The binding site on the putative transcriptional regulatory protein TcrX from Calidithermus posed a problem of mixed chemistry. A helix and its neighboring loops displayed hydrophobic side chains among charged ones, so a binder had to cover greasy surface while accommodating aspartates and arginine. Every structure and outcome here reflects a computational prediction of the interface rather than a laboratory measurement.

Target sequence: MARVLIIEDGLMIQGYLRRVLRVAGFQVESVLSGEEGLKAVREYRPEVVILDYWLPGANGLTVLSQLKLERPGLPVILLTANDDPEVRREALALGADRFEVKPIDPQRLLDVVQGVLGTASG

Starting 70-residue minibinder: SEEEVRRRYERRVEREARDFREQLALLARFDDGEFREILREMRGDFVPVLKRLYDEYLRDLAEARRRGGQ

Structure prediction before any mutation:
Amino acid sequence: MARVLIIEDGLMIQGYLRRVLRVAGFQVESVLSGEEGLKAVREYRPEVVILDYWLPGANGLTVLSQLKLERPGLPVILLTANDDPEVRREALALGADRFEVKPIDPQRLLDVVQGVLGTASG
Amino acid sequence: SEEEVRRRYERRVEREARDFREQLALLARFDDGEFREILREMRGDFVPVLKRLYDEYLRDLAEARRRGGQ
């Protein structure tokens, strides 16, 4: 049973993501900030992170960079309302495994999560 | 300041309402039993989320008044 960490300060979308993933059988923890996210990665040891671009205190690219420094093999899915080609390019250059845009339907969410878990073992 | 606290609260409400509306519209296009339950629960979460934001606003406002009133 894979462990998912959600780093997202939006309460509505966070609740939605937790529900979809938990119904599918994932273990899910969520936090409201990048600082809490970095701490949770060390303590919870998730197998995949879903990360928002807009977070209080630091943008998601900063958090992404730190996550990849600490755990290069940890899959990170960036999920954002910001569909800017420049943000997408920078996220992928910093090591994001997927770049996804809100809103996201349940099947797409599950496909993305399962996809990064399937490739991370290689 | 009290005005900064109020504006931050208003932006958070607007963000939550926008995220709710957009995600709801996407899910409403599906006629699937599992999606219907997710949709129902998301609708049920909206008022409690707004209440949580309002409670946080009142706490932040009280703190701003203590600092400004001291």

Initially, the binder's first helix ran from the target's acidic E8, D9 and D52, past L11 and M12, to the P103–D105 loop. Its second helix lay along the target helix bearing M12, Y16 and R19. Each mutant was made from, and compared with, the best design so far, called the working design.

## Mutant 1: E16V/E22V/R52W

With E16V/E22V/R52W, predicted affinity fell sharply. Binder E16 had hydrogen-bonded to the backbone of target L11 and M12, while binder E22 and R52 had touched target P103 and L11, respectively. No reliable pose emerged. Valine's side chain cannot form hydrogen bonds, making position 16 a plausible cause.

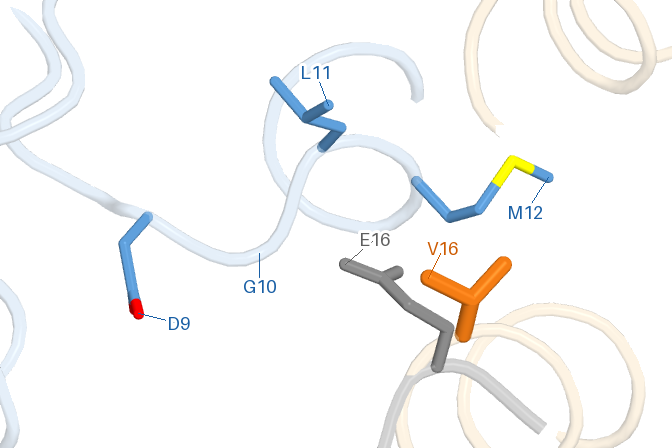
E16V with target D9, G10, L11 and M12, the old side chain in gray, the new one in orange and target residues in blue. The close-ups each come from a single predicted structure, whose polar contacts are dashed; some don't hold up in repeat predictions, and the text doesn't count them.

## Mutant 2: L26E/V49W

L26E/V49W was far inferior by the score. Binder L26 had covered target P103, I104 and D105; glutamate put a like charge beside D105, probably causing repulsion. Binder W49 only grazed target L11 and M12, where valine had packed.

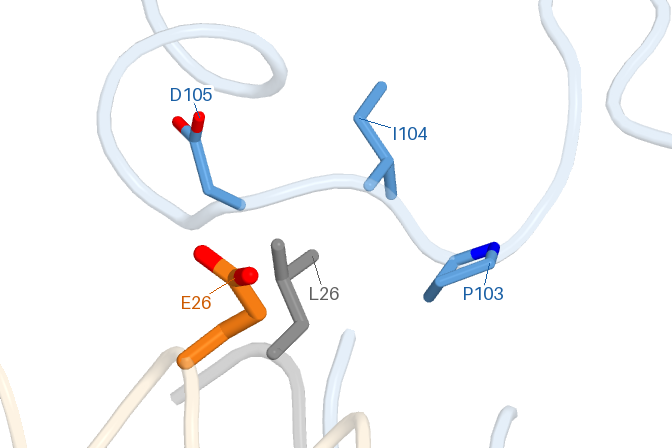
L26E with target P103, I104 and D105.

## Mutant 3: R15W/L26Q

Computed binding went down steeply with R15W/L26Q. The substitutions removed the arginine that had paired with target E8, D9 and D52 and made a hydrophobic contact with the target loop polar. Either might explain why the binder could not be placed confidently.

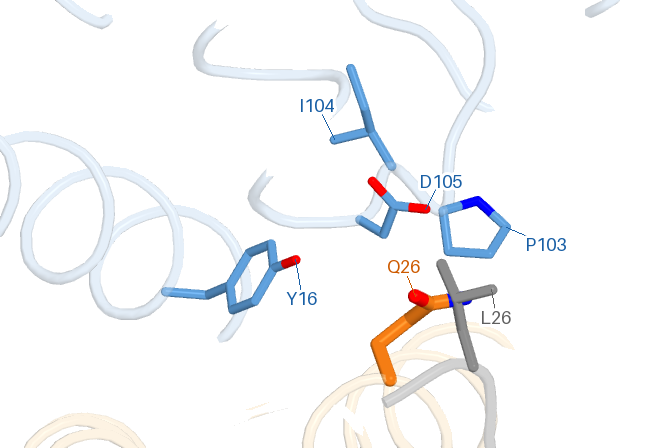
L26Q with target Y16, P103, I104 and D105.

## Mutant 4: E16L/I38Y/V49I

The predicted effect of E16L/I38Y/V49I was strongly negative, and the pose was uncertain. Leucine could not supply binder E16's hydrogen bonds, and tyrosine may have crowded the space binder I38 had filled against target Y16, V20 and P106. The milder V49I could not be judged separately.

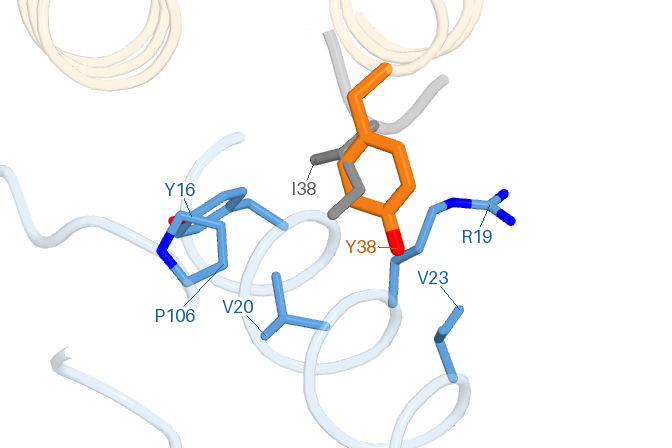
I38Y, laid onto the earlier design's pose, with target Y16, R19, V20, V23 and P106.

## Mutant 5: E22I/D45E

With E22I/D45E, predicted affinity rose, and this became the working design. Binder I22 kept the contact with target P103, offering a nonpolar partner for its ring. Binder residue 45 exchanged packing against target M12 for a salt bridge with R19. Either substitution could have helped. Elsewhere, binder F30 reached target P106, while binder R15 retained only its bridge to target D9.

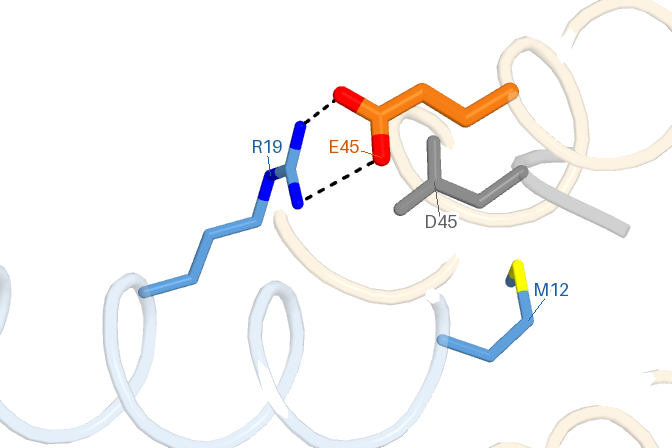
D45E with target M12 and R19.

## Mutant 6: R15E/E16V

Predicted affinity was much lower for R15E/E16V, which had no dependable pose. The charge reversal presumably set an acid against target D9, while valine removed the group that had bonded to the target backbone.

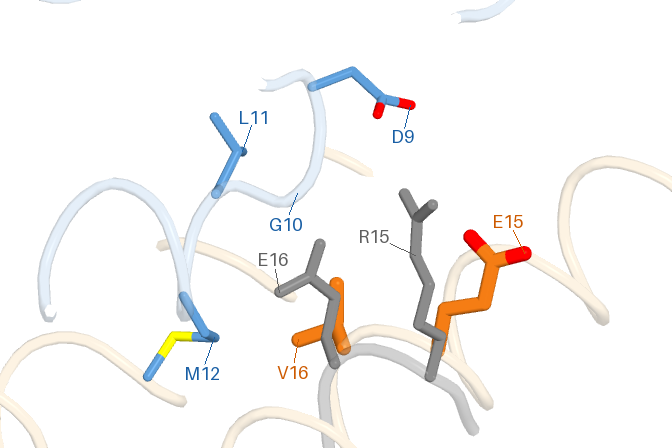
R15E/E16V with target D9, G10, L11 and M12.

## Mutant 7: R15N/L27R

R15N/L27R had a large negative predicted effect and left the binder's placement unresolved. Asparagine lacked the charge to pair with target D9, and arginine introduced a charge where binder L27 had rested against target Y16. Both were plausible liabilities.

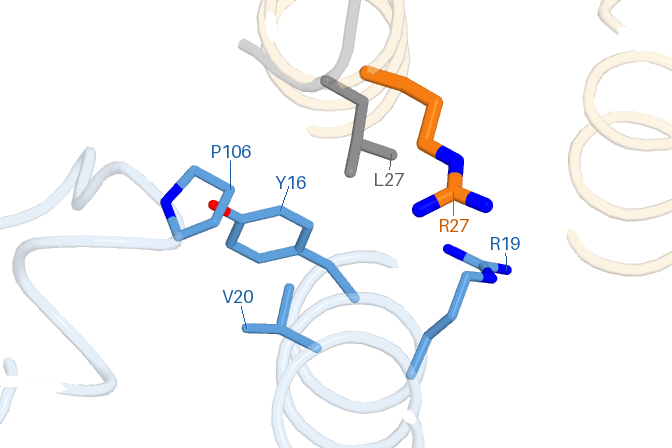
L27R with target Y16, R19, V20 and P106.

## Mutant 8: L27E/F35I/R52L

For L27E/F35I/R52L, computed binding went far down. The original residues had contacted target Y16, P106 and L11, respectively. Without a trustworthy pose the cause remained unclear, though burying glutamate in place of binder L27 would probably be costly.

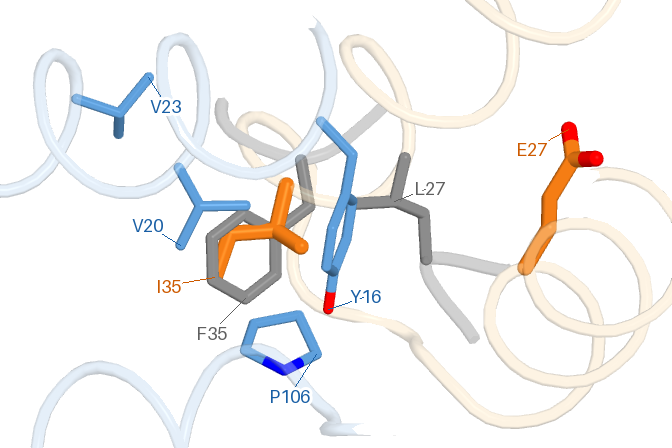
L27E/F35I with target Y16, V20, V23 and P106.

## Mutant 9: E16Q/I38E

E16Q/I38E proved greatly inferior by the score and yielded no convincing complex. Glutamine preserved binder E16's length but not its charge. Binder I38, which had lain against target R19, V20 and V23, became an acid, probably a poor partner for the valines.

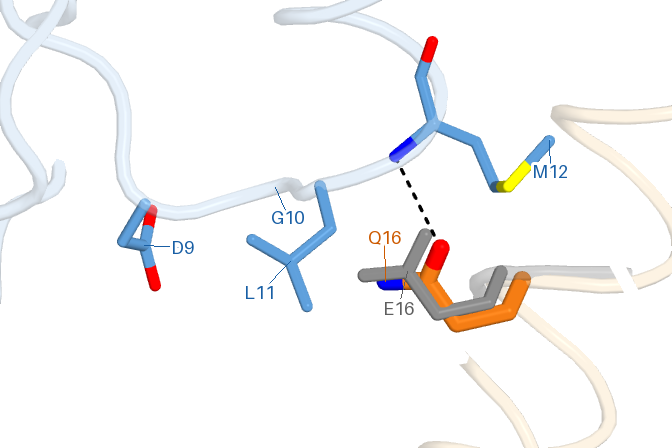
E16Q with target D9, G10, L11 and M12.

## Mutant 10: E16N/Q23F/M42E

Predicted affinity fell heavily with E16N/Q23F/M42E, and the new contacts could not be assigned. Besides shortening and neutralizing binder E16, the substitutions added bulk beside target I13 and Y16 and placed a charge where methionine had covered target M12 and Y16. Any of these could have contributed.

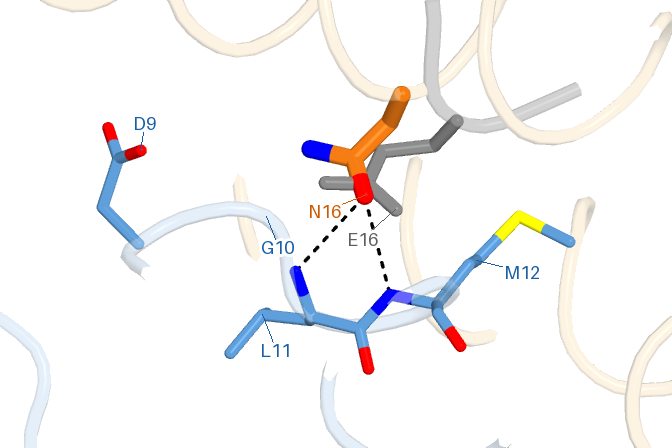
E16N with target D9, G10, L11 and M12.

## Mutant 11: E16N/F35W

E16N/F35W gave much lower predicted affinity. Binder N16 still bonded to the backbone of target L11 and M12, and binder W35 extended the contact with target P106 to V20, V23 and L110. Binder R15 regained salt bridges, although binder E45 lost its bridge to target R19. These contacts did not readily explain so large a drop; the missing charge at binder position 16 may have mattered.

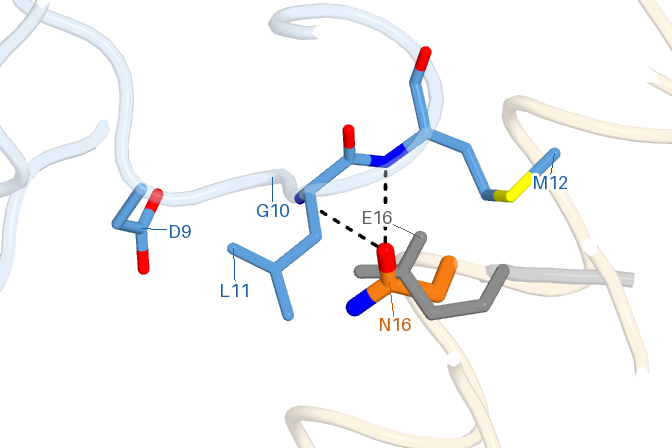
E16N with target D9, G10, L11 and M12.

## Mutant 12: F20L/M42L

Computed binding went up with F20L/M42L, and both substitutions were carried forward. Binder L20 still met target M12. Binder L42 kept methionine's contacts with target M12 and Y16 and added G15 and R19, suggesting a closer fit between helices, although neither leucine was tested alone.

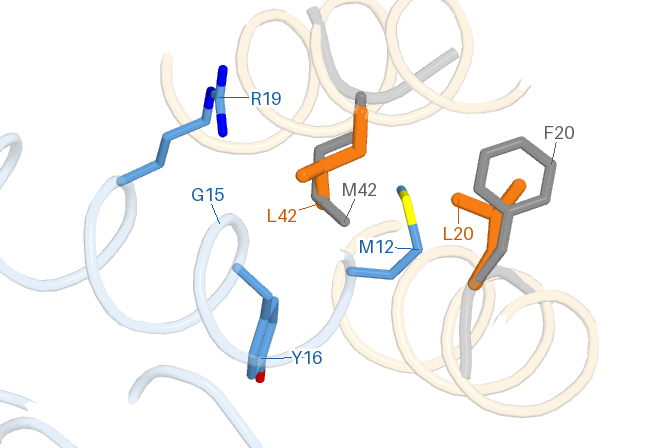
F20L/M42L with target M12, G15, Y16 and R19.

## Mutant 13: Q23Y/L27A

The predicted effect of Q23Y/L27A was negative. Binder Y23 kept glutamine's contacts with target I13 and Y16 and traded M12 for P103. Binder A27 no longer reached target Y16, and that lost packing may have outweighed anything the tyrosine offered.

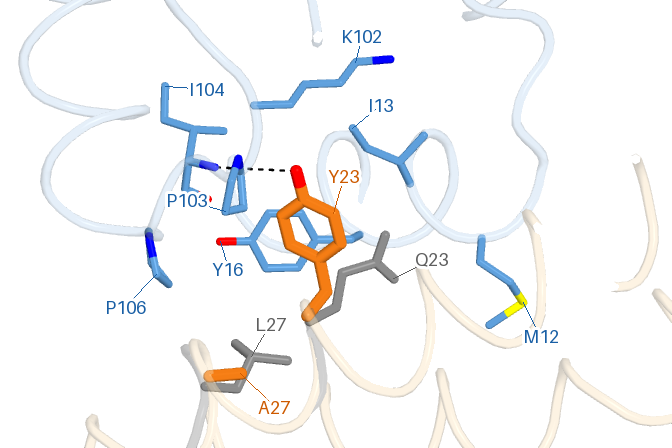
Q23Y/L27A with target M12, I13, Y16, K102, P103, I104 and P106.

## Mutant 14: Q23Y/L24T/E45D

Q23Y/L24T/E45D was superior by the score and became the working design. Binder Y23 again met target I13, Y16 and P103, now also hydrogen-bonding to the I104 backbone, while the retained binder L27 gained contact with target P106. Binder D45 kept the bridge to target R19 and touched M12. Neither residue at binder position 24 made a consistent target contact. Tyrosine may have worked best alongside binder L27, but its contribution was not isolated.

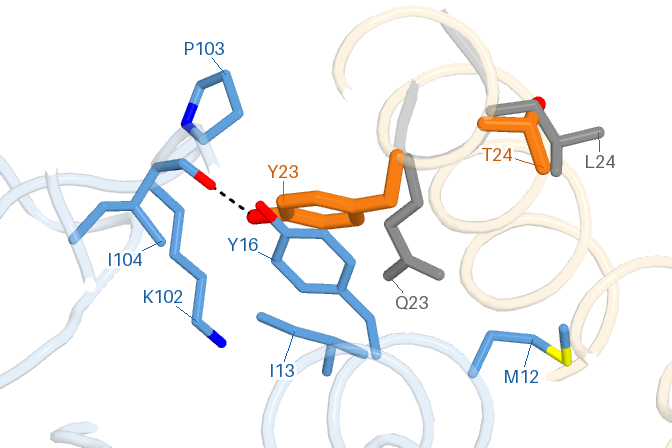
Q23Y/L24T with target M12, I13, Y16, K102, P103 and I104.

## Mutant 15: L26I/I38V

Predicted affinity was essentially unchanged by L26I/I38V, which was not kept. Binder I26 touched target P106 as well as D105, whereas the smaller binder V38 held target R19 but lost V20 and V23. Gains and losses may have cancelled.

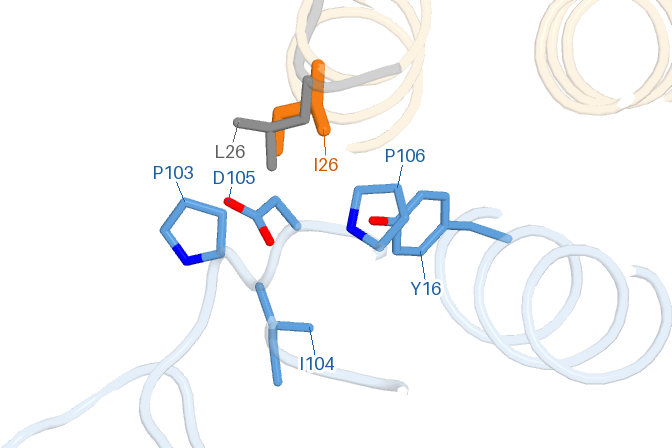
L26I with target Y16, P103, I104, D105 and P106.

## Mutant 16: E16D/V49R

With E16D/V49R, computed binding went down sharply. Binder D16 kept the charge but lost the hydrogen bonds to target L11 and M12, probably for lack of reach. Binder R49 still touched those hydrophobic residues but brought a charge beside them, and binder R52 lost contact with target L11.

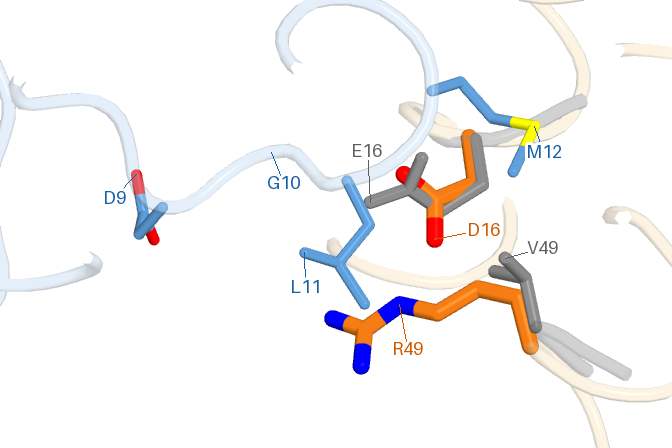
E16D/V49R with target D9, G10, L11 and M12.

## The resulting design

Mutant 14 was the best overall, with far higher predicted affinity than the start and a confidently modelled interface. It carried F20L/E22I/Q23Y/L24T/M42L, position 45 having returned to aspartate.

Final sequence: SEEEVRRRYERRVEREARDLRIYTALLARFDDGEFREILRELRGDFVPVLKRLYDEYLRDLAEARRRGGQ

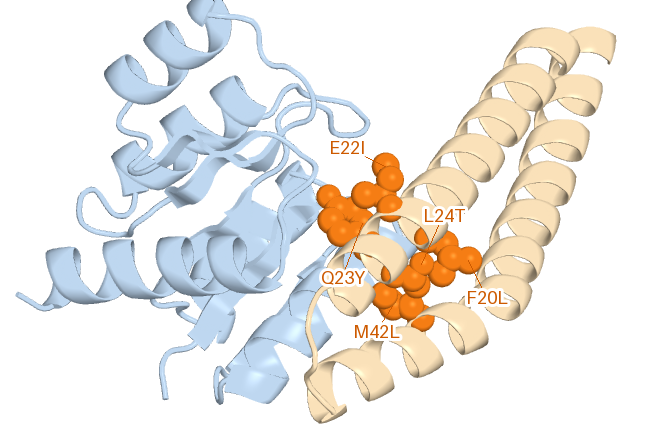
The final complex, with the target in pale blue, the binder in pale orange and side chains that differ from the start as orange spheres.

The predictions favored a hydrophobic binder face edged with polar anchors. On the binder, L20, L42, F46 and V49 surrounded target M12, while I22, Y23 and L27 covered the region of target Y16, P103 and P106. Binder F30 and F35 also met target P106, and binder I38 covered target V20 and V23. Charge pairing called for arginine at binder position 15, facing target D9, and acids at 41 and 45, facing target R19.

Glutamate appeared to offer both the reach and the charge for binder position 16 to engage the backbone at the start of the target helix. Every mutant replacing it fared far worse, though each carried other substitutions too. With the same caveat, the predictions favored keeping binder R15 and medium-sized nonpolar residues at binder positions 26, 27, 38, 42 and 49, while avoiding charges at those nonpolar sites, truncation at 27, and large aromatics at 38 or 49.